The starting design was a 121-residue nanobody (VHH) that sat against the strands and neighboring loops of its target, a HicB family antitoxin from a type II toxin-antitoxin system of Microcystis.

Target sequence: MNPTTDDFNGFSINIFQDEERDWIAYLVEMPSVSAFADSPQTALNQLILAWEGVKESYRQHGEEIPHLAMTKN

Starting design: QVQLVESGGGMVQPGGSLRLSCAASGFTRSNKFMSWVRRAPGKGPEWVSYIITFLDITDYADSVKGRFTISRDNAKNTLYLQMNSLKPEDTALYYCARARGGNGGLDYDIWGQGTQVTVSS

Folding the sequences together gives this model.
Amino acid sequence: MNPTTDDFNGFSINIFQDEERDWIAYLVEMPSVSAFADSPQTALNQLILAWEGVKESYRQHGEEIPHLAMTKN
Amino acid sequence: QVQLVESGGGMVQPGGSLRLSCAASGFTRSNKFMSWVRRAPGKGPEWVSYIITFLDITDYADSVKGRFTISRDNAKNTLYLQMNSLKPEDTALYYCARARGGNGGLDYDIWGQGTQVTVSS
């Protein structure tokens, strides 16, 4: 399954391989949400899990889940 | 097998400086998200700074911004925290930590033993 920006509340995803051949996936506007793996699909799957954990933490504390505020012109 | 070992702590007067080191060993690849966390006497852990190495992004807690600098030496696989203008409230056990994934810094899976910093007249 390929997530979209709607799956991440408007945050953009980047996936790339670094100079050590690790695959990195992260939210561009919130890069503290990130994951690293041996393949791009695993990195993306780990990013999805990381984002779900962040959302759950915000819900448990009664806080609004972060979203990219600049979604409209 | 995988280890983070902090060093460089000590006693220093207010206004002084210290440089903490965190040596990483047993890792097959570089650590991509690393932090300094401190624990003052009688308090829970307080995040100090992180580095996201693949973007060269650093950030700091408001209480240390402008005084502390996080950096890394890839050749030595070592993380540093340069602490300047130290205050008594900086007294704490300082840990370095590695995040397995960047859950907003919530999931640190490897921790060092800590190095004590004491700032006192």
């Amino acid at each position: 399954m390929n997530p979209t920006t709607d799956d991440f509340n408007g945050f953009s995803i980047n996936i790339f391989q670094d100079e050590e051949r690790d695959w990195i996936a992260y939210l561009v506007e919130m890069p503290s949400v990130s994951a690293f793996a041996d393949s791009p699909q695993t990195a993306l799957n780990q990013l999805i899990l990381a984002w779900e954990g962040v959302k759950e933490s915000y819900r448990q504390h009664g806080e609004e889940i972060p979203h990219l505020a600049m979604t409209k012109n | 097998q995988v280890q983070l070992v902090e060093s460089g702590g000590g006693m220093v007067q207010p206004g002084g400086s210290l440089r903490l080191s965190c040596a990483a060993s047993g890792f097959t690849r570089s650590n991509k998200f690393m932090s300094w966390v401190r624990r003052a006497p009688g308090k829970g852990p307080e995040w100090v700074s992180y580095i996201i190495t693949f973007l060269d992004i650093t950030d700091y807690a408001d209480s240390v911004k402008g005084r502390f600098t996080i950096s890394r030496d890839n050749a030595k696989n070592t993380l540093y925290l340069q602490m300047n203008s130290l205050k008594p409230e900086d007294t704490a056990l300082y840990y370095c930590a590695r995040a397995r994934g960047g859950n907003g810094g919530l999931d640190y899976d490897i921790w060092g033993q800590g190095t004590q910093v004491t700032v006192s007249s």

All structures were predicted, and each outcome came from comparing computed interfaces, with nothing measured. Residues are numbered sequentially along each chain, not by an antibody scheme.

The binder's first loop, CDR1, faced an acidic patch: R29 paired with target D22, S30 hydrogen-bonded to E20, and K32 formed salt bridges with D18, E20 and D22. Binder F33 lay against target S32 and F36. In CDR2, I52, F54, L55 and I57 covered a largely hydrophobic surface comprising target F16, I24, Y26 and P31. In CDR3, G102 and G104 made backbone hydrogen bonds along target S32 to S34, and N103 rested on the target's helical A50.

The first candidate, F33->A, came out level with the start in the prediction. Alanine kept the contact with target F36 but lost S32, which gained a backbone hydrogen bond from binder N103. The aromatic ring therefore seemed dispensable, although the start remained the working design.

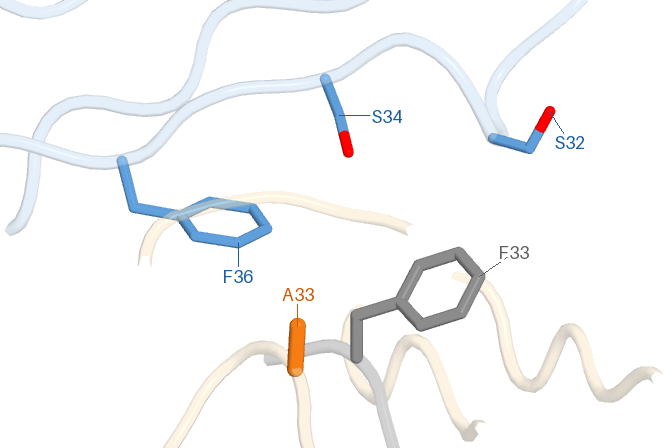
F33->A beside target S32, S34 and F36, with the old side chain gray, the new one orange and target residues blue. These views use one predicted model apiece and draw its polar contacts as dashes; the text counts only contacts that most of the models share.

Combining R29->Y, K32->F, F54->L and G104->R was computed to be unfavorable. The model could not place this binder reliably, so its new contacts were unknown. Uncharged rings cannot replace the salt bridges of binder R29 and K32, a plausible cost, though no mutation was isolated.

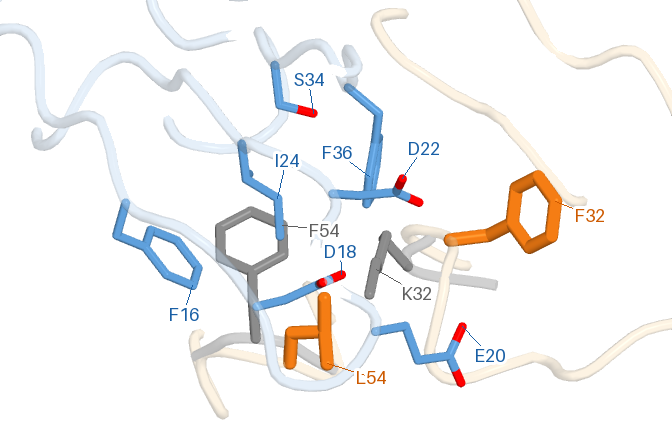
F54->L and K32->F with target F16, D18, E20, D22 and F36.

With F33->K, F54->Y and G104->M, the binder was about as likely to bind as before, by the model. K33 hydrogen-bonded to the backbone of target S34, and Y54 left F16 and Y26 while gaining hydrogen bonds to S34 and A35. CDR3 lost position 104's backbone bond to target S32 and N103's contact with A50. Gains and losses may have canceled, and the mutations were not kept.

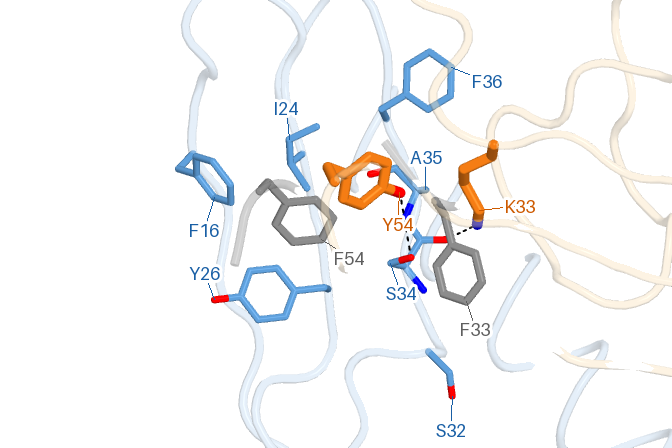
F54->Y and F33->K with target F16, Y26, S34, A35 and F36.

A candidate carrying R29->Q, I52->H and L55->W came out behind in the prediction and had no dependable placement. Glutamine removed a charge that had paired with target D22, while the new rings may have fitted poorly where aliphatic side chains had met target P31.

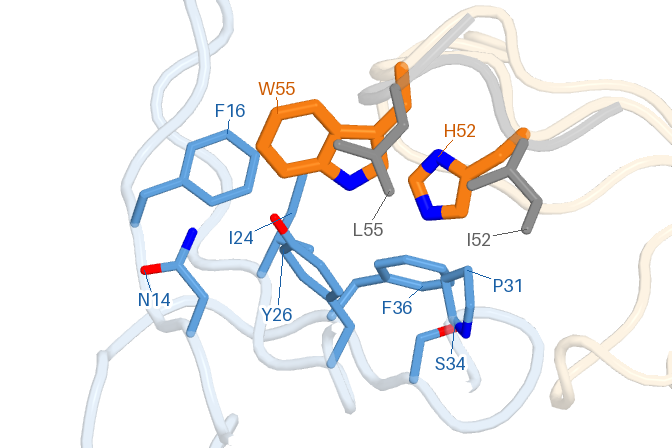
L55->W and I52->H, overlaid on the earlier pose, with target F16, Y26 and P31.

The set S30->H, F33->S, I52->W and L55->F made binding less likely, by the model. No clear arrangement emerged. Possible causes included losing serine's side-chain bond to target E20 and crowding the surface around target Y26 and P31 with larger rings.

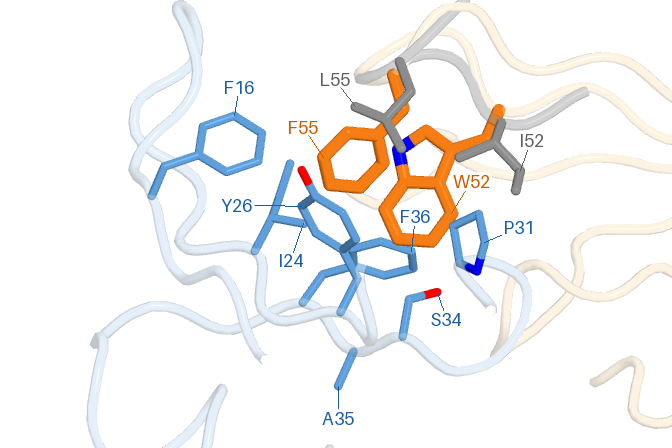
I52->W and L55->F, overlaid on the earlier pose, with target I24, Y26 and P31.

Together, F33->A, L55->R, R100->I and G101->L came out ahead in the prediction and became the working design. A33 still met target F36, and L101 only grazed S34, A35 and F36. R55 gave up leucine's contacts with target Y26 and P31, and neither it nor I100 found a steady partner. The binder also shifted, leaving Y50 against target S32 and I52 against F36. The contacts did not readily explain the gain, and F33->A alone had been neutral.

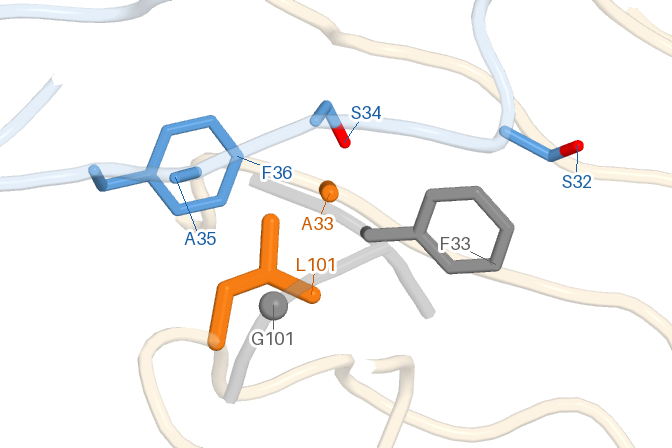
G101->L and F33->A with target S32, S34, A35 and F36.

On this background, the single mutation I57->F was computed to be unfavorable. Isoleucine had rested on target P31, whereas the phenylalanine variant could not be positioned with confidence. A rigid, larger ring probably suited the space beside this target loop less well than a compact branched chain.

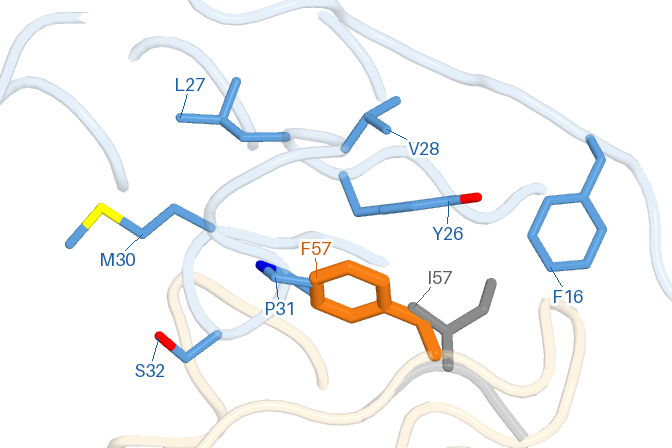
I57->F, overlaid on the earlier pose, with target F16, Y26 and P31.

The candidate with R29->E, Y50->R, R55->F and L101->V was far less likely to bind, by the model, and its placement was uncertain. Glutamate at position 29 would face target D22 with a like charge, turning attraction into repulsion. Losing the tyrosine that lay against target S32 may also have mattered.

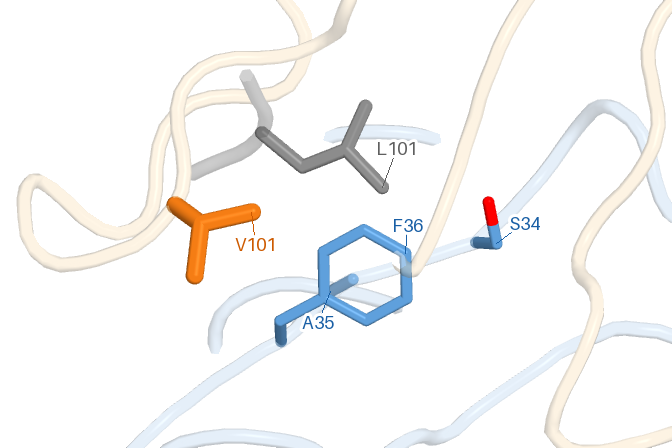
L101->V, overlaid on the earlier pose, with target S34, A35 and F36.

Introducing K32->R, A33->M, Y50->Q and F54->N put the binder behind in the prediction. R32 preserved the salt bridges, M33 reached target S34 and A35 as well as F36, and Q50 traded packing on S32 for hydrogen bonds to P31 and S34. N54, however, only brushed target F16, where phenylalanine had packed. The new polar bonds perhaps failed to repay the lost aromatic packing.

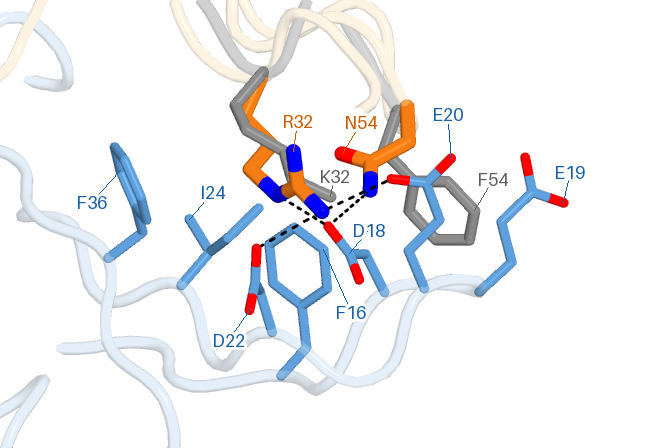
K32->R and F54->N with target F16, D18, E20 and D22.

The mutations S30->E, K32->W and Y50->E were computed to be strongly unfavorable. With no trustworthy complex to inspect, charge offered the simplest inference: the lysine serving target D18, E20 and D22 was gone, and an acid replaced the serine that had bonded to E20.

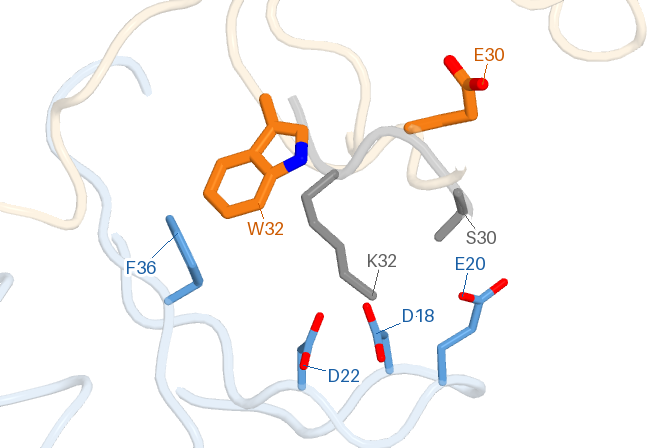
K32->W and S30->E with target D18, E20, D22 and F36.

A candidate combining Y50->H, I57->V, G102->T and G104->R came out far behind in the prediction, with its position unresolved. Smaller side chains at 50 and 57 may have loosened packing on target S32 and P31. The glycines no longer made steady target contacts, so replacing them may instead have altered the shape of CDR3.

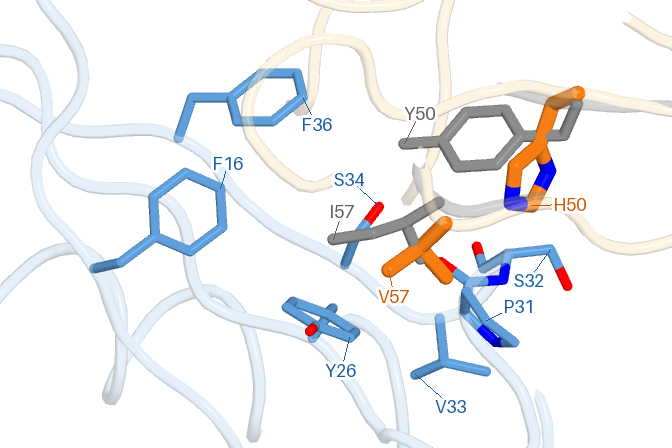
I57->V and Y50->H, overlaid on the earlier pose, with target Y26, P31 and S32.

After I52->M, F54->Y, I100->R and L106->G, binding was much less likely, by the model, and no reliable geometry was found. Binder I52 and F54 had contacted target F36 and F16, respectively, so their packing may have been disturbed. I100 and L106 had no steady target partners, and the contacts left the size of the drop unexplained.

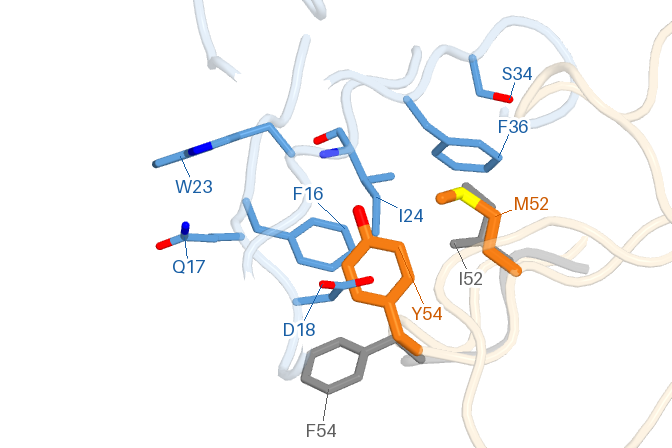
F54->Y and I52->M, overlaid on the earlier pose, with target F16, I24 and F36.

By itself, R29->K was computed to be roughly neutral and was not carried forward. Lysine kept the salt bridge to target D22, packed against E20 and D22, and added a hydrogen bond to the E20 backbone. Either positive side chain apparently served, and the extra contacts brought no clear benefit.

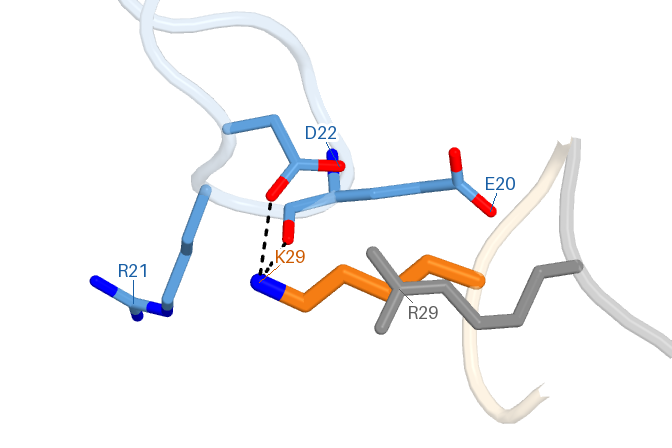
R29->K with target E20, R21 and D22.

The combination of S30->R, I57->L and G104->A fell behind the working design in the prediction and gave no well-defined complex. A long arginine may have been unable to reproduce serine's close hydrogen bonding to target E20, and leucine's different branching may have changed the fit against target P31.

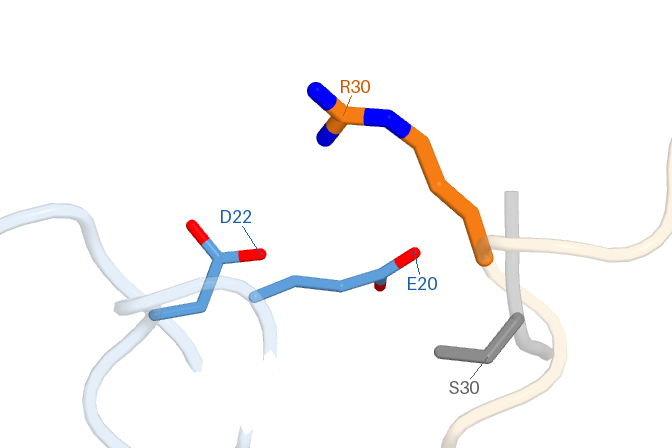
S30->R, overlaid on the earlier pose, with target E20 and D22.

The lone mutation F54->M made the binder more likely to bind, by the model, and entered the working design. Position 54 moved from target F16 to D18, and binder R55 gained a salt bridge with target E19. Replacing the rigid ring with a flexible chain may have let CDR2 settle where its arginine could reach that acid.

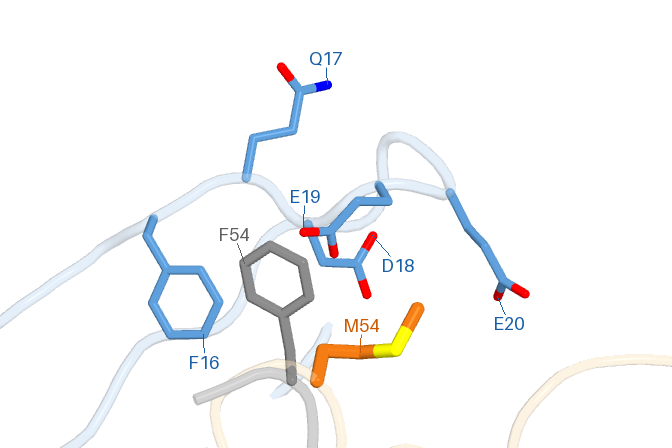
F54->M with target F16, D18 and E19.

Applied together, M54->A, L101->G and N103->G were computed to be favorable, and all were kept. A54 contacted target F16 instead of D18, and R55 lost its salt bridge to E19. Binder L101 had packed against target A35 and A50, and N103 against A50, whereas the glycines only skimmed the surface. Smaller side chains may have let the binder seat more comfortably, but the contacts alone did not account for the gain or single out a mutation.

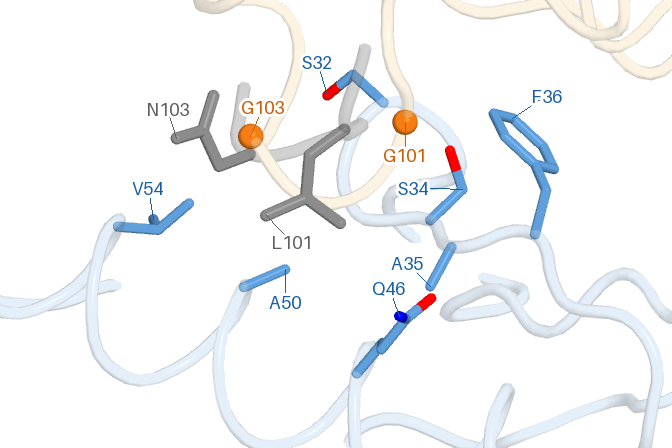
L101->G and N103->G with target S34, A35, F36 and A50.

Adding S30->R, A33->L and I52->F left the candidate far behind in the prediction, without a credible placement. Each mutation enlarged a residue already touching the target: S30 at E20, A33 at F36, and I52 at I24 and Y26. Crowding was a reasonable explanation, though its source could not be assigned.

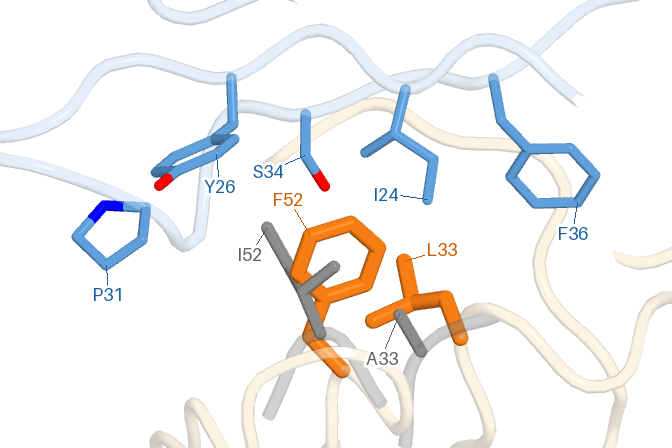
I52->F and A33->L with target I24, Y26 and F36.

The candidate bearing R29->H, A54->L and G102->L was far less likely to bind, by the model, and its orientation remained in doubt. Mostly neutral histidine would be a poor substitute in the salt bridge to target D22. The leucines also added bulk near target F16, S34 and A35, where room may have been limited.

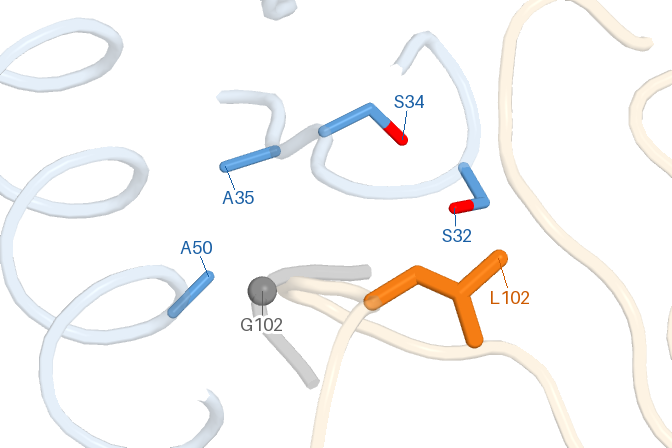
G102->L with target S32, S34, A35 and A50.

The best design overall was the one produced by M54->A, L101->G and N103->G. It differed from the start by F33->A, F54->A, L55->R, R100->I and N103->G, with position 101 back at glycine. It came out far ahead of the start in the prediction, and its interface was modelled with moderate confidence.

Final design: QVQLVESGGGMVQPGGSLRLSCAASGFTRSNKAMSWVRRAPGKGPEWVSYIITARDITDYADSVKGRFTISRDNAKNTLYLQMNSLKPEDTALYYCARAIGGGGGLDYDIWGQGTQVTVSS

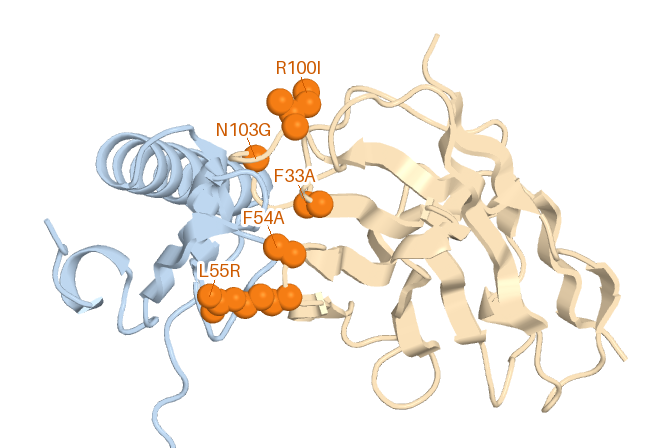
The whole final complex, with the target pale blue, the binder pale orange and side chains that differ from the start as orange spheres.

Against this target, the predictions favored a CDR1 that matched the acidic D18, E20 and D22: arginine or lysine at binder position 29, a small hydrogen-bonding serine at 30, and lysine at 32. Alanine at 33 sufficed against target F36. The target's F16, I24, Y26 and P31 were best covered by branched aliphatic side chains at 52 and 57, with A54 and R55 also meeting F16. At 54, methionine was preferred to phenylalanine, and alanine belonged to the best combination. Binder W47, Y50 and D59 gathered around target P31, S32 and S34, supplying aromatic packing and hydrogen bonds, although W47 and D59 were never varied. The favored CDR3 was rich in glycine and touched the target lightly.

The predictions argued most directly against phenylalanine at binder position 57. Evidence from combined mutations also suggested avoiding acids or lost positive charge in CDR1, rings at 52, replacement of Y50, and added bulk at 30 or 102.